The target was a zinc-binding protein from the candidate phyla of Bacteria.

Target sequence: MYQDKTLKCRDCGQDFTWTAGEQDFFAQKGFDKPPIRCHDCRKKKKSQHQTPQDKPTGELFEITCSSCGKKSEVDFKPRGQDEILCSNCFAAKHG

Starting antibody Fv (each chain numbered sequentially): VH: QVQLVQSGAEVKKTGSSVKVSCKASGYSDGLEQIHWVRQAPGQALEWMGHFWFDPDIKKYNDKFKGRVTLTVDRSMSTAYMELSSLRSEDTAMYYCKTTDEFDDYWGQGTMVTVSS VL: DIVMTQSPDSLAVSLGERATINCKSSQSLLEDFDGEDALTWYQQKPGQPPKLLIYWASNRSSGVPDRFSGSGSGTDFTLTISSLQAEDVAVYYCQNVYESGFTFGQGTKVEIK

All structures and outcomes here were computed, and none was confirmed by experiment.

Step 1 made two heavy-chain (H:) mutations, H:H35K in CDR-H1 and H:D54L in CDR-H2. H:H35 had rested against D32 of the target (whose residues carry no prefix), and H:D54 had hydrogen-bonded to the backbone of M1. The pair outperformed the starting design in silico and became the incumbent, the design to beat. In a shifted pose, H:K35 formed a salt bridge with D32, while H:L54 touched M1 without the hydrogen bond. Giving the acidic D32 another positive partner was the likelier benefit, although neither mutation was tried alone.

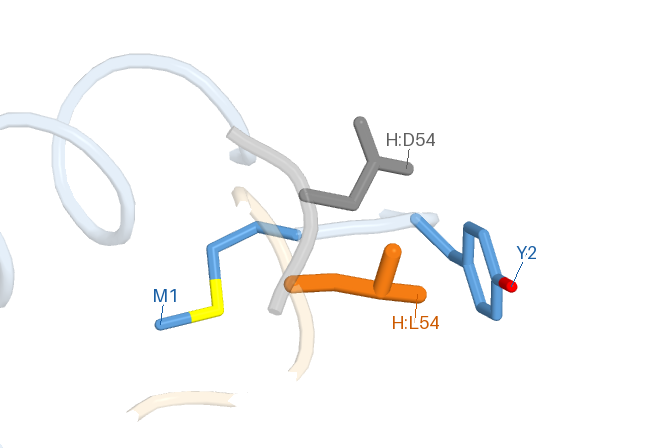
H:D54L is shown with M1 and Y2, with the old side chain in gray, the new one in orange and target residues in blue. Dashes in these pictures mark polar contacts in a single prediction; only those that persist from model to model count as bonds in the text.

Step 2 combined H:D103W in CDR-H3 with L:Y55H in the light-chain (L:) framework. H:D103 had hydrogen-bonded to K33 through its own backbone, and L:Y55 had lain against the same lysine. This variant underperformed the incumbent in silico and was dropped. H:W103 only grazed K33, though L:H55 kept its contact. Removing an acid and shrinking an aromatic ring may have left the lysine less well accommodated.

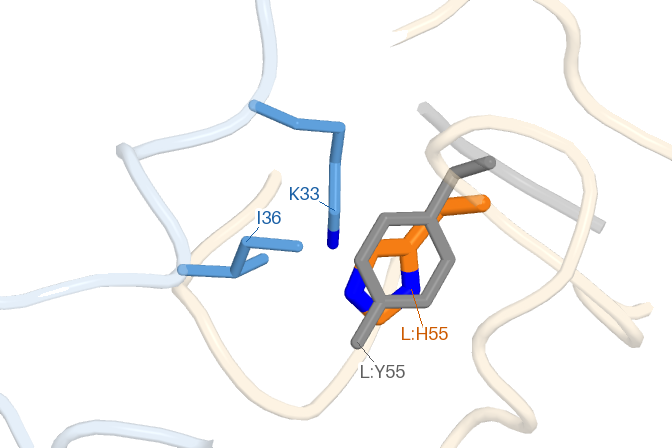
L:Y55H is shown with the target's K33 and I36.

Step 3 tried H:F102H in CDR-H3 and L:D32T in CDR-L1. H:F102 had only brushed K33, and the backbone of L:D32 had hydrogen-bonded to K46. The computed result was level with the incumbent, which stayed. Both new residues behaved like the old ones, as might be expected for a marginal contact and a bond that needed no particular side chain.

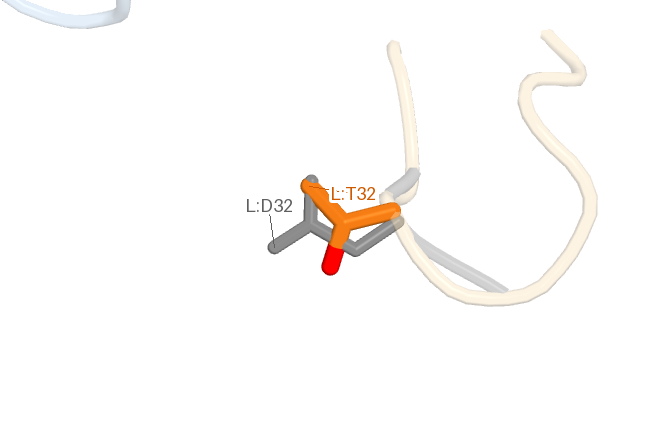
L:D32T is shown with the old binder laid onto the new pose and no target residue near enough to draw.

Step 4 introduced H:D100S in CDR-H3 and L:E36R in CDR-L1. H:D100 had used its backbone to bond with K33, while L:E36 had touched I36 and formed a salt bridge with R37. In silico, the variant underperformed and was set aside. It could not be docked with confidence, so its contacts were unknown. An arginine facing R37 would turn attraction into repulsion, a plausible cause, though the loss of the heavy-chain acid may also have mattered.

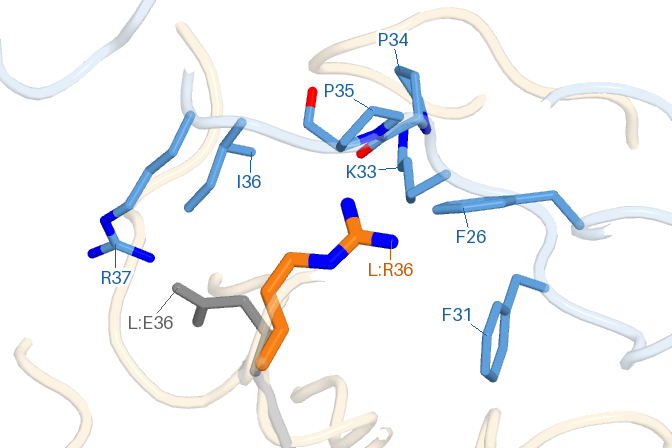
L:E36R is shown laid onto the earlier design's pose, among target residues including F31, I36 and R37.

In step 5, H:P55I in CDR-H2 accompanied H:F102M. The proline had sat at the fringe of D24 and A27, and the phenylalanine at the fringe of K33. The prediction hardly moved, and neither mutation was kept. H:I55 settled against Y2 and A27, but H:I57 lost A27, H:K59 lost G30 and L:G35 lost its backbone bond to K45. H:M102 remained peripheral. The gains and losses apparently cancelled.

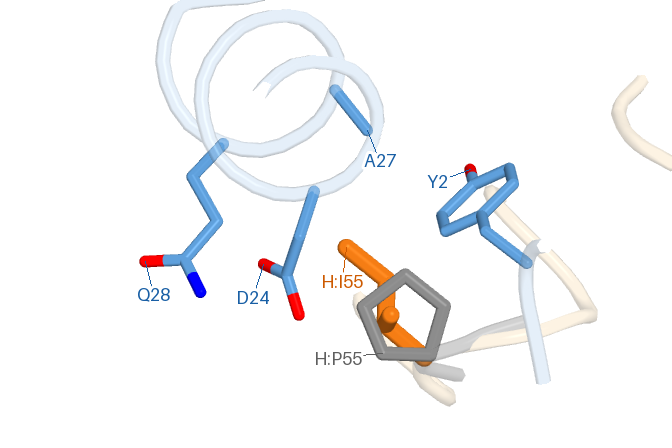
H:P55I is shown with Y2, D24, A27 and Q28, the old binder laid onto the new pose.

Step 6 paired H:W52F in CDR-H2 with L:D34L in CDR-L1. The tryptophan had covered A27 and G30. The aspartate had touched P35, hydrogen-bonded to the backbone of I36 and formed a salt bridge with R42. Outperforming the incumbent in silico, this design took its place. H:F52 retained both contacts, and L:L34 gave up the polar bonds to lie against F26. The pose shifted, with H:K35 gaining a bond to the G30 backbone and closer contact with D32. Covering an aromatic residue with leucine may have been worth more than an exposed salt bridge, or the smaller ring may have allowed a better seating.

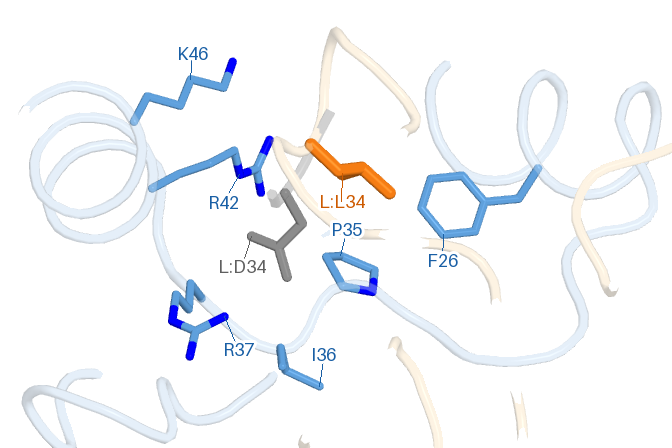
L:D34L is shown with F26, P35, I36, R37, R42 and K46.

Step 7 brought H:L54E together with H:T99S in CDR-H3. H:L54 had made a backbone hydrogen bond to Y2, and H:T99 had touched D32 and bonded to K33. The variant outperformed the incumbent in silico, so both mutations were carried forward. The pose moved again: H:E54 hydrogen-bonded to the M1 backbone, H:S99 bonded to D32, and L:F33 regained contact with F25. Serine's smaller size may have let its hydroxyl reach D32. Since successful steps had now both removed and restored an acid at H:54, that position showed no clear charge preference.

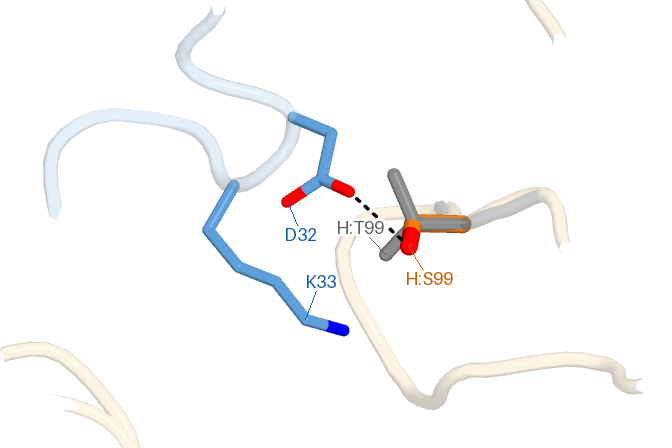
H:T99S is shown with D32 and K33, the old binder laid onto the new pose.

Step 8 tested H:E101G in CDR-H3 and L:G35Q in CDR-L1. The glutamate had leaned on P34, and the glycine had offered a backbone hydrogen bond to K45. Together the mutations outperformed the incumbent in silico and were adopted. L:Q35 kept that bond and added side-chain contact with R42, K45 and K46 on a target helix. H:G101 made little contact, but in the altered pose H:F102 reached P34 and H:S99 bonded to K33, while backbone bonds from H:D100, H:D103 and L:D32 disappeared. Glutamine probably filled unused space, and glycine may have let CDR-H3 resettle.

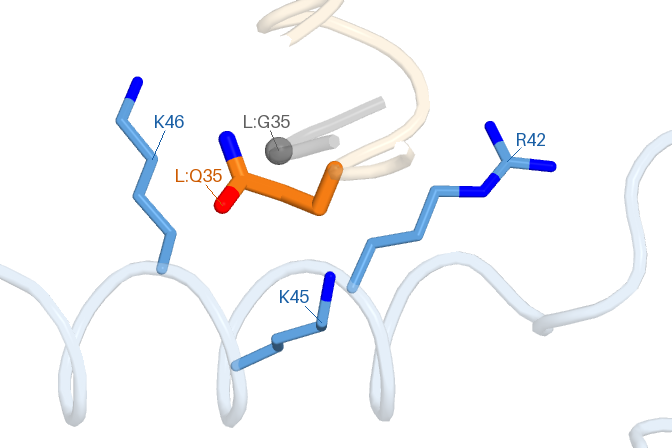
L:G35Q is shown with the target's R42, K45 and K46.

Step 9 applied H:K35P and the reversion H:G101E. The lysine had held D32 by a salt bridge and the G30 backbone by a hydrogen bond, whereas the glycine had merely skirted D32, K33 and P34. The result underperformed in silico by a wide margin and was discarded. H:P35 scarcely reached D32, H:E101 found no stable partner, and H:S99 lost its bond to K33. Proline cannot replace lysine's charge or hydrogen bonding and may distort the strand. That seemed the main cause, as earlier incumbents had carried H:E101, but the reversion may have added to it.

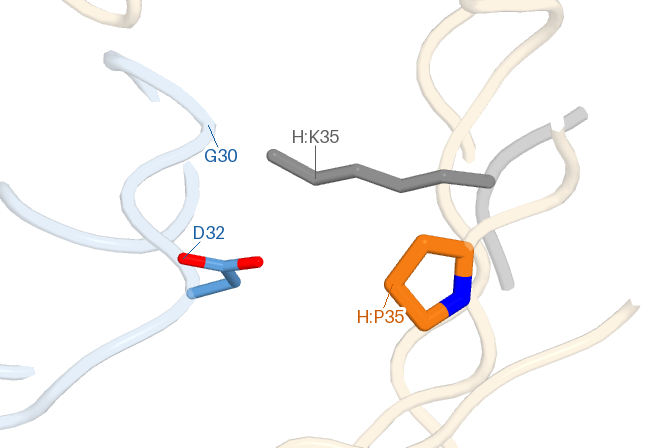
H:K35P is shown with the target's G30 and D32.

Step 10 changed CDR-H2 with H:F52L and H:I57D. H:F52 had lain over A27 and G30, and H:I57 over A27 and Q28. The incumbent stayed, because this variant underperformed it heavily in silico. H:L52 kept only A27, H:D57 made no lasting contact, and the neighbouring H:E54 and H:P55 lost their respective holds on M1 and Y2. A flat ring and an uncharged neighbour probably suited the small residues at this helix end better than a branched chain and an acid.

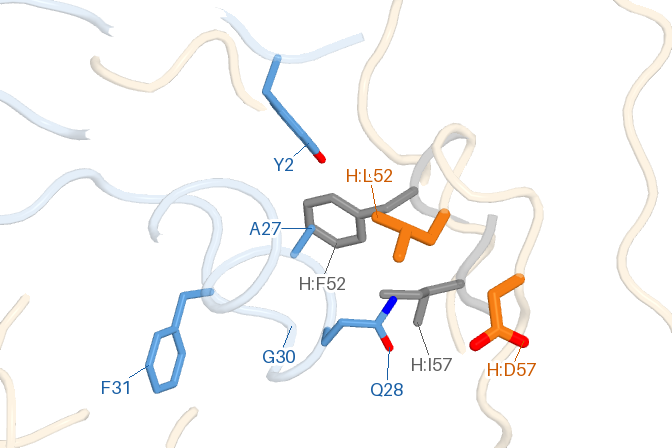
H:F52L and H:I57D are shown with Y2, A27, Q28, G30 and F31.

Step 11 made L:D32A and, in CDR-L3, L:E99N. L:D32 had by then formed a salt bridge with K46, while L:E99 lay only loosely near K29. There was no appreciable change in silico, and the incumbent stood. Neither replacement held a steady contact, but L:E36 picked up a salt bridge with K45. The K46 bridge therefore looked dispensable, perhaps because it was exposed or because the new one compensated.

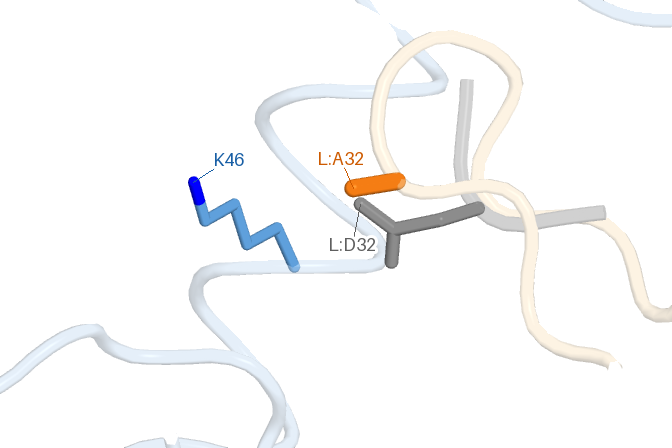
L:D32A is shown with the target's K46.

Step 12 tried L:F33Y in CDR-L1 and L:Y98I in CDR-L3. L:F33 had nestled against E22, F25 and H39, and L:Y98 had just skimmed K29 and F31. The variant roughly tied the incumbent in silico and was not retained. L:Y33 hydrogen-bonded to E22 and kept F25 and H39, while L:I98 stayed marginal. The added bond brought no evident benefit, possibly because water served the glutamate equally well.

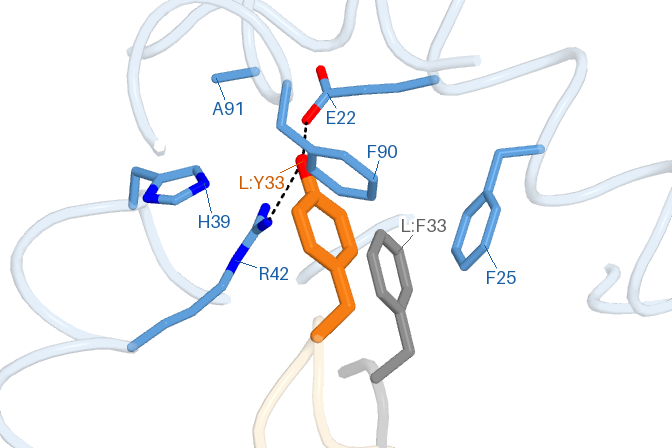
L:F33Y is shown among target residues including E22, F25, H39 and R42.

Step 13 combined H:I57T with L:F33V, replacing the isoleucine on A27 and Q28 and the ring on E22, F25 and H39. Computed performance was about the same, leaving the incumbent in place. H:T57 only grazed its former partners, and L:V33 made just a glancing contact with R42. Both sets of contacts thus seemed expendable. By inference, the drop in step 10 came from the charge at H:57 or the missing ring at H:52, more than from losing isoleucine's bulk.

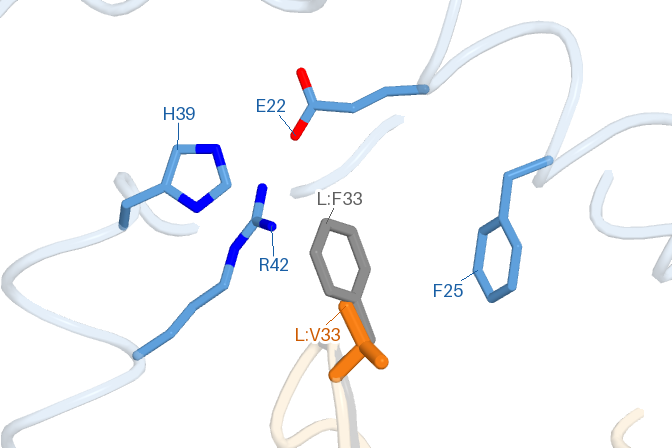
L:F33V is shown with E22, F25, H39 and R42.

Step 14 introduced H:K59Y in CDR-H2 and L:W56F in CDR-L2. The lysine had bonded to the Q28 backbone, and the tryptophan had lain against F31 and K33 while bonding to the P34 backbone. This combination underperformed in silico and was rejected. H:Y59 bonded to the backbone at A27, Q28 and G30, but H:K35 lost its G30 bond. L:F56 touched K33 and I36 and, lacking the indole NH, no longer bonded to P34. Either loss could have outweighed the tyrosine's new bonds.

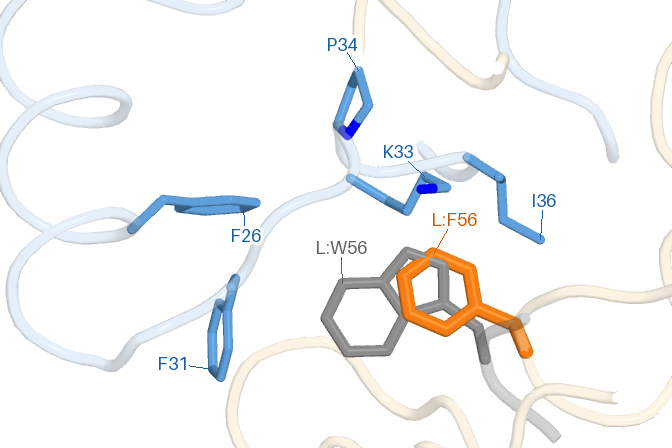
L:W56F is shown with F26, F31, K33, P34 and I36.

Step 15 altered CDR-H3 with H:K97Q and H:S99W. H:K97 had formed a salt bridge with D32 while sitting near the like-charged K33, and H:S99 had hydrogen-bonded to both. The pair underperformed the incumbent in silico and went no further. H:Q97 hardly met D32, H:W99 lay against K33 and P34 without the serine's bonds, and H:K35 lost its G30 bond. Any relief of repulsion from K33 apparently failed to repay the disrupted polar network around D32.

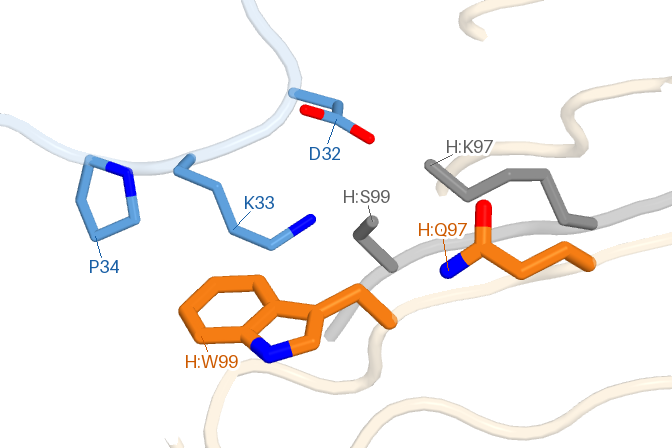
H:S99W and H:K97Q are shown with D32, K33 and P34.

Step 16 made L:D32M and L:F33W, replacing the salt-bridge partner of K46 and the ring against E22, F25 and H39. The variant neither outperformed nor underperformed in silico, so it was not adopted. L:M32 only brushed K46, and L:W33 touched E22 and R42. As with the earlier replacements, side-chain identity seemed to matter little at these positions.

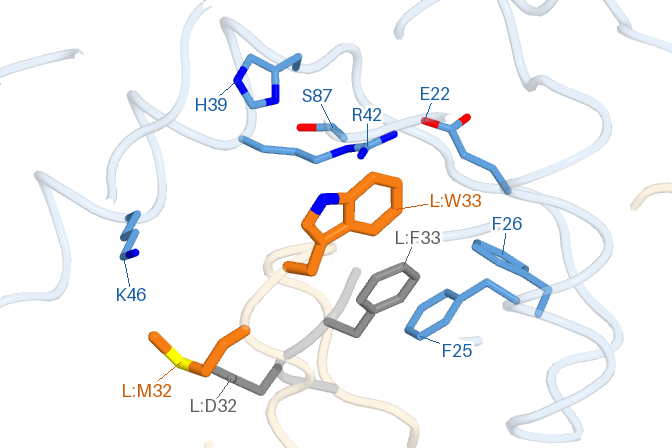
L:F33W and L:D32M are shown among target residues including E22, F25, H39, R42 and K46.

The best design was the one from step 8, which far outperformed the start in silico and had a confidently predicted interface. It carried H:H35K, H:W52F, H:D54E, H:T99S, H:E101G, L:D34L and L:G35Q.

Final sequence: VH: QVQLVQSGAEVKKTGSSVKVSCKASGYSDGLEQIKWVRQAPGQALEWMGHFFFEPDIKKYNDKFKGRVTLTVDRSMSTAYMELSSLRSEDTAMYYCKTSDGFDDYWGQGTMVTVSS VL: DIVMTQSPDSLAVSLGERATINCKSSQSLLEDFLQEDALTWYQQKPGQPPKLLIYWASNRSSGVPDRFSGSGSGTDFTLTISSLQAEDVAVYYCQNVYESGFTFGQGTKVEIK

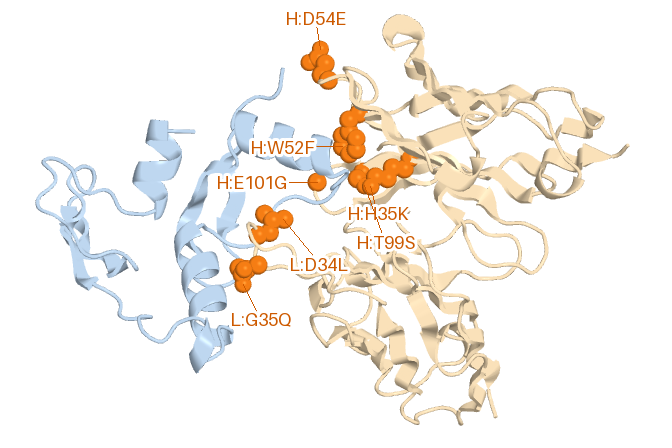
The final complex is shown with the target in pale blue, the binder in pale orange and side chains that differ from the start as orange spheres.

Because mutations came in pairs, the lessons for single positions remained inferences. The predictions chiefly favored a close polar fit to the target loop from G30 to R37: lysines at H:35 and H:97 for D32, a small hydroxyl at H:99 for D32 and K33, tryptophan at L:56 for F31 and the P34 backbone, and an acid at L:36 for R37. K33 was also met by H:D104 and L:Y55. Around this core, they favored phenylalanine at H:52 over A27 and G30, an uncharged residue at H:57, glycine at H:101, leucine at L:34 against F26 and F31, and glutamine at L:35 along R42, K45 and K46.

They disfavored variants that removed the positive partners of D32, put bulk at H:99, faced R37 with arginine, or traded the H:52 ring for leucine alongside an acid at H:57. L:32 and L:33 tolerated varied side chains, and new contacts there brought no predicted gain.